The binder covers a mostly helical surface of a bacterial DUF4160 domain-containing protein, where a hydrophobic patch lies between a short strand and a pair of acidic side chains. All structures and outcomes described here are computed predictions, and none has been measured.

Target sequence: MVQISWFYGIKISMFYDEHLPPHFHVEYGEYHAIVDIQKAVIIKGQLPKKQASLVIAWTFLHQDELMDNWHNAYHKKELFKIDPLR

Starting antibody Fv: VH: EVQLVESGGGLVQPGGSLRLSCAASGFRLRFKNMNWVRQAPGKGLEWVGEIKVFQGEVTTHYAESVKGRFTISRDDSKNSLYLQMNSLKTEDTAVYYCARSEFRVGNYGLVDIGFDPWGQGTTVTVSS VL: DIVMTQTPLSLSVTPGQPASISCKSSQSLVDDDGNTYLNWVLQKPGQSPQRLIYEVSNRDSGVPDRFSGSGSGTDFTLKISRVEAEDVGVYYCMQILGLPTFGQGTKLEIK

Backbone model:
Amino acid sequence: MVQISWFYGIKISMFYDEHLPPHFHVEYGEYHAIVDIQKAVIIKGQLPKKQASLVIAWTFLHQDELMDNWHNAYHKKELFKIDPLR
Amino acid sequence: EVQLVESGGGLVQPGGSLRLSCAASGFRLRFKNMNWVRQAPGKGLEWVGEIKVFQGEVTTHYAESVKGRFTISRDDSKNSLYLQMNSLKTEDTAVYYCARSEFRVGNYGLVDIGFDPWGQGTTVTVSS
Amino acid sequence: DIVMTQTPLSLSVTPGQPASISCKSSQSLVDDDGNTYLNWVLQKPGQSPQRLIYEVSNRDSGVPDRFSGSGSGTDFTLKISRVEAEDVGVYYCMQILGLPTFGQGTKLEIK
């Protein structure tokens, strides 16, 4: 598991060798969620409404970078950091 | 370099059809919201329509003046946006620009901050 | 549709002097979250439009600080503190709260 971004207490991580669809993991306090990159929606778990909105908006801004990182993870290449929300 | 280049403009008779293209370079069109804007000779800017992605689904919206006559599409493999114009009228005479919607994240989600970049435009003349 | 009304429609300004452009919307441009969807767009002679200011007062990258935007709700102003020759063109206010609409444009010329 590699942390690829962090903002406002929200941790964004990606794993090597995971199954389709392309996704990443989100942690916020006790909450955990999985986000589908291509659809920009939560597909598993939950987040409080505000944090969910921020994560989905951030995903929309960075979908190409997230897909590039997913591709890197699938091919066991180094993952890069993606700019956080400011 | 992020760039949009329109092509396909020309002279067409009223009732005719024309297809405009907008080629993107320096970024990928997939996942992006794109717009068409036109400018009649000596006039101001008029938004024509958009193509956008929401929750993995592609949707389009149009100005009332062109609804039912114009269709926006894209081909992600060619990194290109299209405007199919049917049943053309003389009032459709304009320079047509494509433009990318840009967003920031606000406190409660996405905030639209307008169009950047704009293409260079392609001229459509509808005349008998 | 939200109607955008600009005044004046034309300005002729001596270099180094200030310029001011007013834009009024037919309804508030503020959403429920407090964001204001008012932009200024510049079209220089022979060029395509380019974003100048977004969200009322934020200058786009590369826009000189002699440009400033202000206003709230329905009344907005673009000011140029010291007009330069490169500032010639047509200035549009633009709203994106609803379906995008533009003001009529203000043509800025040097006299």
């Amino acid at each position: 598991m590699v942390q690829i971004s962090w903002f406002y207490g929200i941790k964004i991580s990606m794993f090597y060798d995971e199954h389709l669809p392309p996704h990443f993991h989100v942690e916020y306090g006790e909450y955990h969620a999985i986000v589908d990159i291509q659809k920009a929606v939560i597909i598993k778990g939950q987040l409080p409404k505000k944090q969910a909105s921020l994560v989905i908006a951030w995903t929309f801004l960075h979908q190409d970078e997230l897909m590039d990182n997913w591709h890197n993870a699938y091919h066991k290449k180094e993952l890069f950091k993606i700019d956080p929300l400011r | 370099e992020v760039q949009l280049v329109e092509s396909g403009g020309g002279l067409v008779q009223p009732g005719g059809s024309l297809r405009l293209s907008c080629a993107a370079s320096g970024f990928r069109l997939r996942f992006k919201n794109m717009n068409w804007v036109r400018q009649a000779p000596g006039k101001g800017l008029e938004w024509v329509g958009e193509i956008k992605v929401f929750q993995g689904e592609v949707t389009t919206h149009y100005a009332e003046s062109v609804k039912g006559r114009f269709t926006i599409s894209r081909d992600d493999s060619k990194n290109s946006l299209y405007l199919q114009m049917n049943s053309l009228k003389t009032e459709d005479t304009a320079v047509y620009y494509c433009a990318r919607s840009e967003f920031r994240v606000g406190n409660y989600g996405l905030v639209d901050i307008g169009f950047d970049p704009w293409g260079q435009g392609t001229t459509v003349t509808v005349s008998s | 549709d939200i109607v955008m009304t600009q005044t004046p429609l034309s300005l002729s300004v001596t270099p180094g002097q200030p310029a001011s452009i007013s834009c009024k919307s037919s309804q508030s441009l503020v959403d429920d979250d407090g964001n204001t969807y008012l932009n200024w767009v510049l079209q220089k002679p022979g060029q395509s439009p380019q974003r100048l200011i977004y969200e009322v007062s934020n200058r786009d990258s590369g826009v000189p600080d002699r440009f400033s935007g202000s206003g709230s709700g329905t009344d907005f102003t673009l000011k140029i503190s010291r007009v330069e020759a490169e500032d010639v063109g047509v200035y549009y206010c633009m709203q994106i709260l609803g379906l995008p609409t533009f003001g009529q444009g203000t043509k800025l010329e040097i006299k």

Binder residues are marked HC (heavy chain) or LC (light chain) and numbered sequentially along each chain; unmarked residues belong to the target. Initially, CDR-H3 covers A57, F60, L61 and L85, CDR-H2 meets V41, and CDR-H1 forms salt bridges with D64 and D68. Each design is compared with the reference, the best sequence up to that point.

## Design 1

The substitutions are HC G106→R, HC G109→W and LC D60→A. HC G106 grazes L54, HC G109 grazes S53 and A57, and LC D60 has no stable contact.

The combination is predicted to improve binding greatly and becomes the reference. HC W109 rests against S53, I56 and A57, while the other new residues make no lasting contact. Elsewhere, HC F54 gains contact with F60, HC Y108 with K50, and HC Q55 hydrogen-bonds to the A40 backbone. The indole plausibly covers helix surface that glycine leaves bare, although its contribution is not isolated.

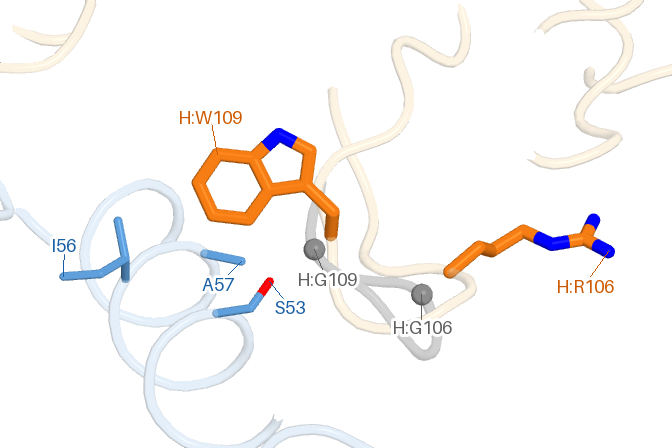
HC G109→W and HC G106→R with S53, I56 and A57; old side chains are gray, new ones orange and target residues blue. Here and below, any dashes link polar atoms that lie close in one sampled model; only those that persist from model to model count as bonds in the text.

## Design 2

HC F31→L changes a ring lying against Q38, Q63, D64 and M67, and HC I113→T changes a residue without steady target contact.

The pair is predicted to be severely damaging, and no reliable binding pose emerges. Leucine may be unable to match the ring's broad face, though the threonine could also disturb CDR-H3.

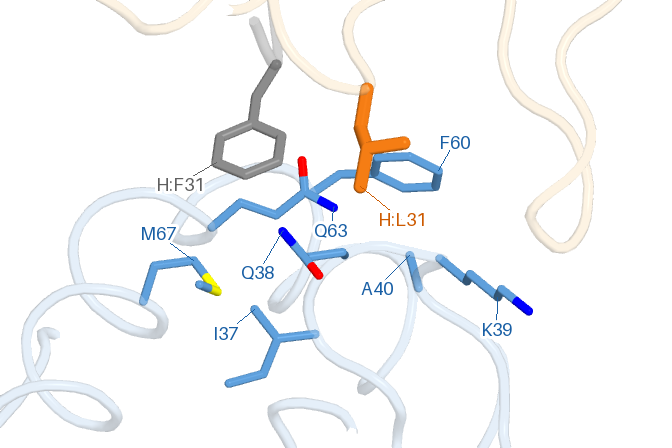
HC F31→L among Q38, F60, Q63 and M67.

## Design 3

HC R30→P accompanies HC F31→S. In the reference, the arginine only brushes D64 and M67, whereas the phenylalanine sits against both, as well as Q38 and Q63.

Binding is predicted to be greatly impaired, and the complex cannot be modelled confidently. Serine removes the aromatic surface, and proline may distort the loop backbone.

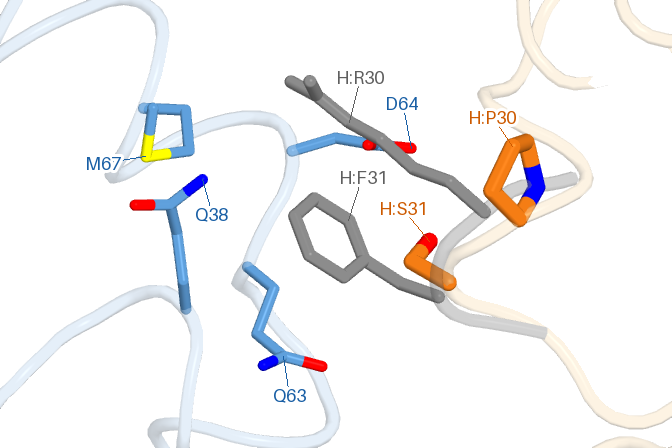
HC F31→S and HC R30→P, overlaid on the reference pose near Q38, Q63, D64 and M67.

## Design 4

This design combines HC R30→I, HC V53→R and HC Q55→Y. HC R30 lightly touches D64 and M67, HC V53 skims F60, and HC Q55 contacts V41 while bonding to the A40 backbone.

These changes are predicted to be highly damaging. The pose is uncertain, but a charge near hydrophobic F60 and removal of the glutamine amide are both plausible causes.

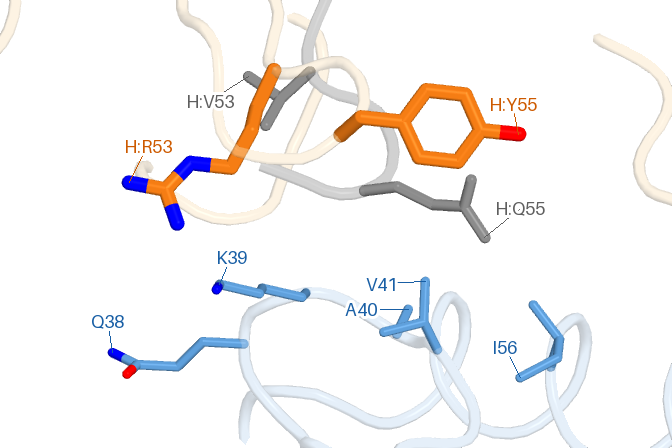
HC Q55→Y and HC V53→R with Q38, K39, A40, V41 and I56.

## Design 5

HC F54→L, HC W109→R and HC L110→V all alter hydrophobic contacts. HC F54 meets F60, HC W109 covers S53, I56 and A57, and HC L110 lies against A57, F60 and L61.

The set is predicted to impair binding sharply. HC L54 loses steady contact, HC R109 offers only a hydrogen bond to S53, and HC V110 no longer reaches L61. The hydrogen bonds from HC Q55 to A40 and from the HC Y108 backbone to S53 also disappear. Reduced coverage of the nonpolar patch is the likely cost.

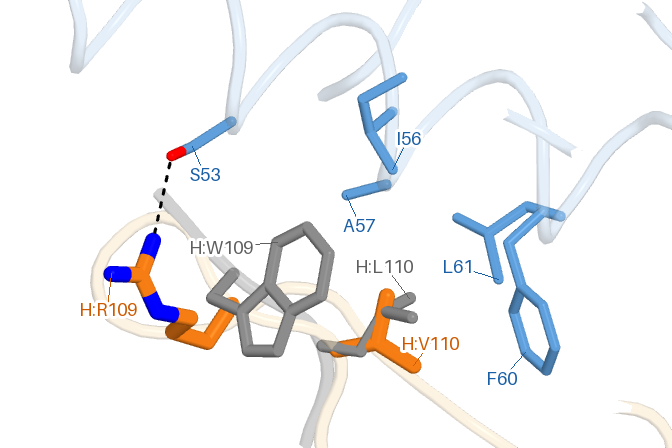
HC L110→V and HC W109→R beside S53, I56, A57, F60 and L61.

## Design 6

Here the substitutions are HC K32→L, HC F54→M and HC V105→T. The lysine forms a salt bridge with D64, the phenylalanine touches F60, and the valine touches L85.

Together they are predicted to be very damaging, leaving no dependable pose. Losing a charge pair, removing a ring and adding a hydroxyl near nonpolar residues could each contribute.

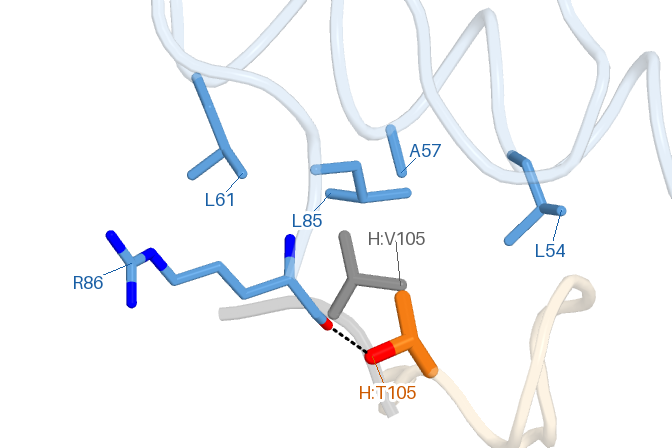
HC V105→T near L54, A57, L61 and L85.

## Design 7

HC R30→F replaces a marginal contact with D64 and M67, and HC Q55→E alters the residue that engages A40 and V41.

The pair is predicted to impair binding severely, and the binder's placement is unresolved. Glutamate has glutamine's shape but cannot donate a hydrogen bond to a backbone carbonyl, which may matter here. Both substitutions also make the binder more negative near an acidic surface.

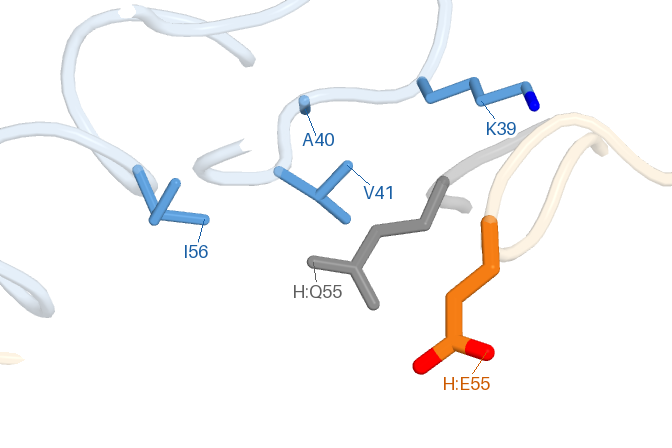
HC Q55→E beside K39, A40, V41 and I56.

## Design 8

HC R28→K, HC K32→Y and HC Y108→E are made together. HC R28 forms salt bridges with D64 and D68, and also packs against and hydrogen-bonds to D64. HC K32 pairs with D64, while HC Y108 lies on K50 and L54 and bonds to S53 through its backbone.

A large loss of binding is predicted. Without a trustworthy pose, weaker pairing with the aspartates and lost tyrosine packing remain tentative explanations.

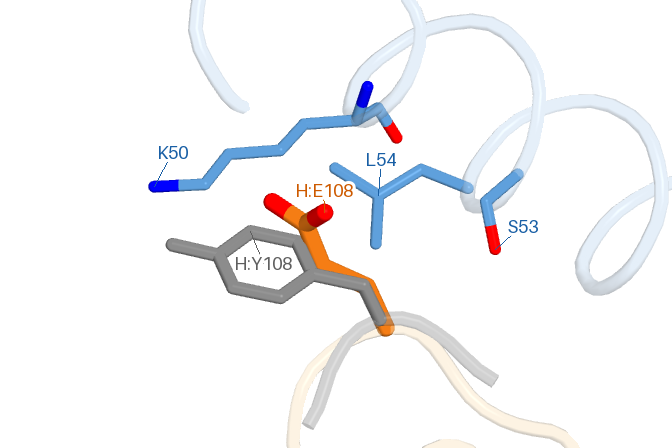
HC Y108→E, overlaid on the reference pose near K50, S53 and L54.

## Design 9

HC Q55→W enlarges the residue at A40 and V41, while HC W109→V shrinks the one on S53, I56 and A57.

This design is predicted to be strongly damaging and yields no convincing complex. Valine is probably too short to replace the indole, and tryptophan may fit poorly against the strand.

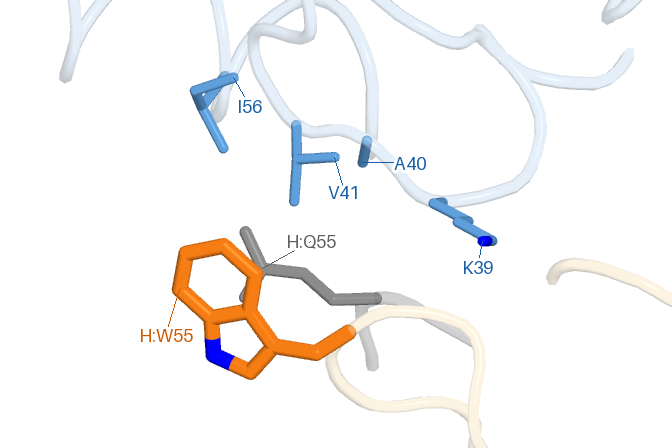
HC Q55→W with K39, A40, V41 and I56.

## Design 10

HC F31→L is paired with HC Q55→G. The original ring contacts Q38, Q63, D64 and M67, and the glutamine contacts A40 and V41.

Predicted binding falls steeply, with no well-defined pose. Glycine removes the amide and may loosen CDR-H2, possibly compounding the loss of aromatic packing.

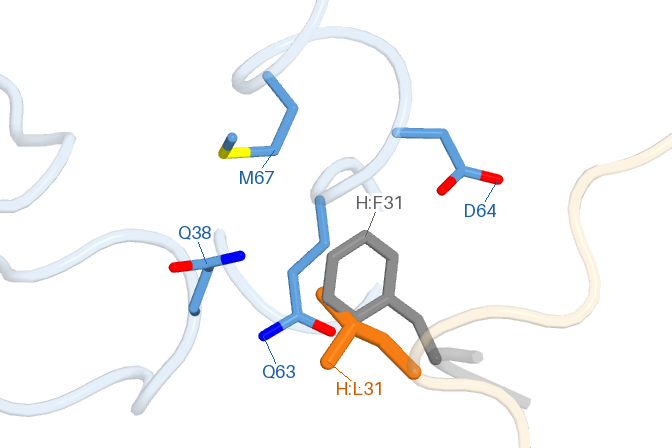
HC F31→L beside Q38, Q63, D64 and M67.

## Design 11

HC R28→Y replaces the arginine bridging D64 and D68, and HC W109→K replaces the indole on S53, I56 and A57.

The pair is predicted to impair binding, though less drastically than design 10. HC Y28 keeps packing and a backbone hydrogen bond with D64, and hydrogen-bonds to D68, but forms no salt bridges. HC K109 has no stable contact, and the HC Y108 bond to S53 is lost. Tyrosine may partly substitute for arginine, whereas lysine appears to recover none of the indole's packing.

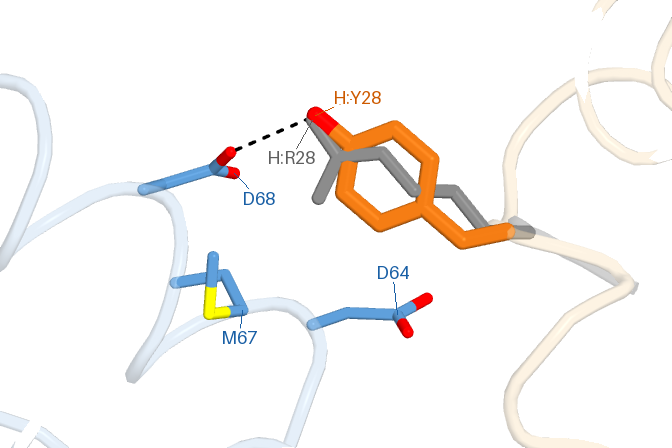
HC R28→Y near D64, M67 and D68.

## Design 12

HC F27→M, HC R30→E and HC G56→Y change residues with only glancing contacts: to D64, to D64 and M67, and to Q38 and K39, respectively.

The combination is predicted to be severely damaging, and its pose is unreliable. Glutamate may be repelled by D64, and tyrosine may crowd a turn suited to glycine.

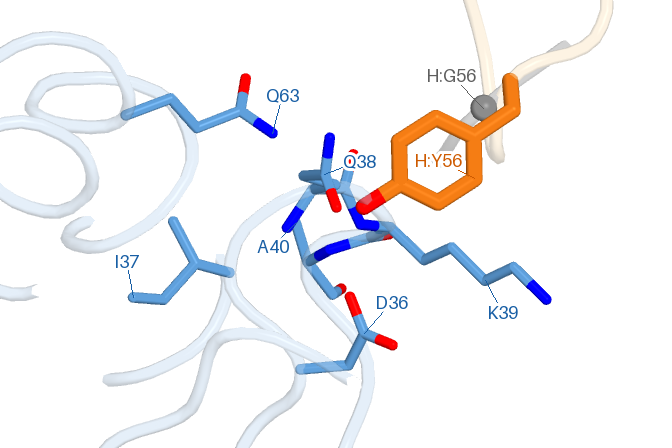
HC G56→Y, overlaid on the reference pose near Q38, K39, A40 and Q63.

## Design 13

HC R28→N changes the partner of D64 and D68, and HC Q55→L changes the partner of A40 and V41.

These substitutions are predicted to impair binding greatly. HC N28 still touches and hydrogen-bonds to D64, and HC L55 still meets V41, but the arginine's salt bridges and the A40 bond are gone. This suggests that retained packing cannot make up for those polar interactions.

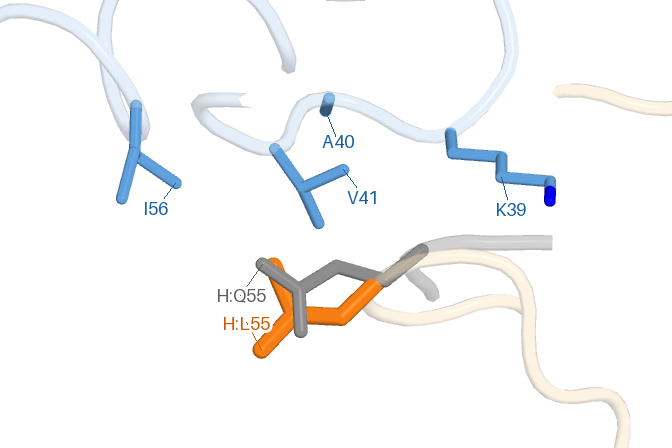
HC Q55→L beside K39, A40, V41 and I56.

## Design 14

HC R28→Y, HC F31→L and HC W109→L span the interface. The arginine pairs with D64 and D68, the phenylalanine meets Q38, Q63, D64 and M67, and the tryptophan covers S53, I56 and A57.

The result is predicted to be highly damaging, with no credible pose. Both leucines preserve hydrophobicity but may offer too little surface, alongside the loss of arginine's charge.

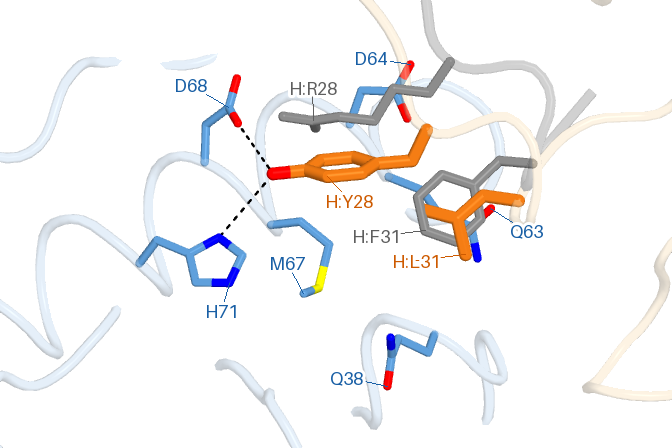
HC R28→Y and HC F31→L with Q38, Q63, D64, M67 and D68.

## Design 15

HC N33→F and LC L99→P are introduced into the reference, which is still design 1. Neither original residue contacts the target steadily.

The pair is predicted to be advantageous, and both substitutions are carried forward. HC F33 now lies against F60, while LC P99 makes no stable contact. The added ring probably encloses F60 more fully, although an indirect effect of the proline cannot be excluded.

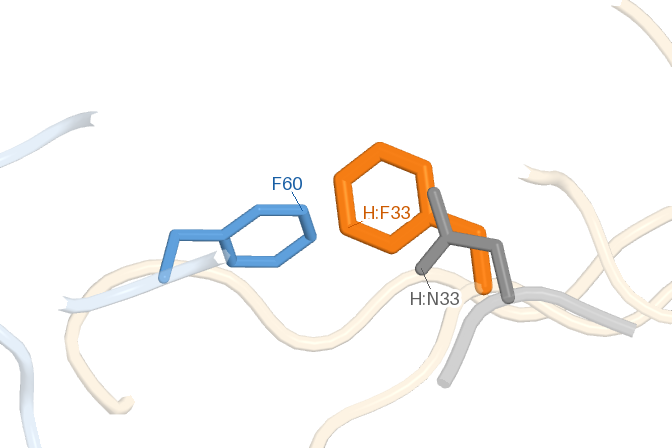
HC N33→F beside F60.

## Design 16

HC F27→I and HC D112→L are added to design 15. HC F27 only grazes D64, and HC D112 has no persistent target contact.

This design is predicted to improve binding and becomes the reference. HC I27 still just grazes D64, HC L112 gains no steady contact, and HC F31 loses its packing against D64. The contacts do not explain the gain.

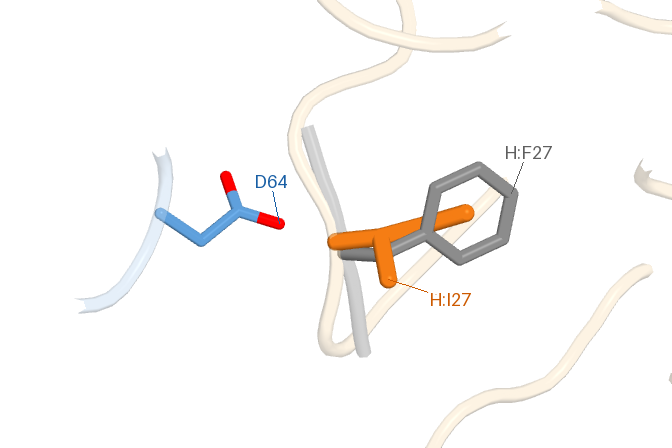
HC F27→I near D64.

## What the predictions favor

Design 16 is the best overall and is predicted to bind far better than the start. It carries HC F27→I, HC N33→F, HC G106→R, HC G109→W, HC D112→L, LC D60→A and LC L99→P.

Final sequence: VH: EVQLVESGGGLVQPGGSLRLSCAASGIRLRFKFMNWVRQAPGKGLEWVGEIKVFQGEVTTHYAESVKGRFTISRDDSKNSLYLQMNSLKTEDTAVYYCARSEFRVRNYWLVLIGFDPWGQGTTVTVSS VL: DIVMTQTPLSLSVTPGQPASISCKSSQSLVDDDGNTYLNWVLQKPGQSPQRLIYEVSNRASGVPDRFSGSGSGTDFTLKISRVEAEDVGVYYCMQILGPPTFGQGTKLEIK

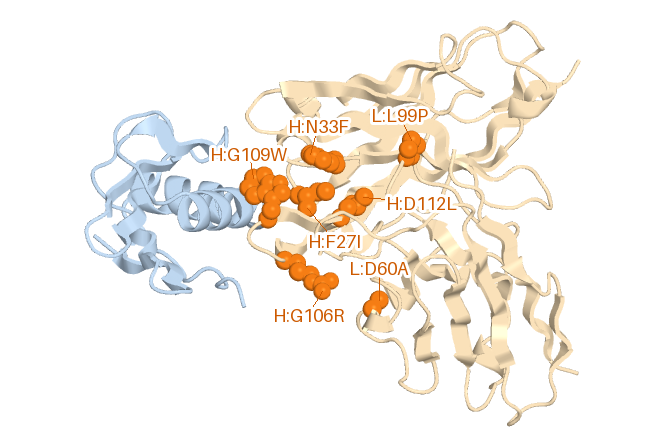
The final complex, with the target pale blue, the binder pale orange and side chains that differ from the start as orange spheres.

The heavy chain carries the modelled interface, although individual roles are inferred because no substitution is tested alone. At the centre, the predictions favor aromatic and nonpolar side chains: HC F33, HC F54 and HC F103 around F60, HC V105 and HC L110 over A57 and L61, HC W109 across S53, I56 and A57, and HC Y108 on K50 and L54. At the edges, they favor positive HC R28 and HC K32 facing the aspartates, an aromatic HC F31 between Q38, Q63 and M67, and the HC Q55 amide at the A40 backbone.

They disfavor combinations that shrink these hydrophobic side chains, put charge on the nonpolar patch, remove positive charge near D64 and D68, or give up the hydrogen bond to the strand.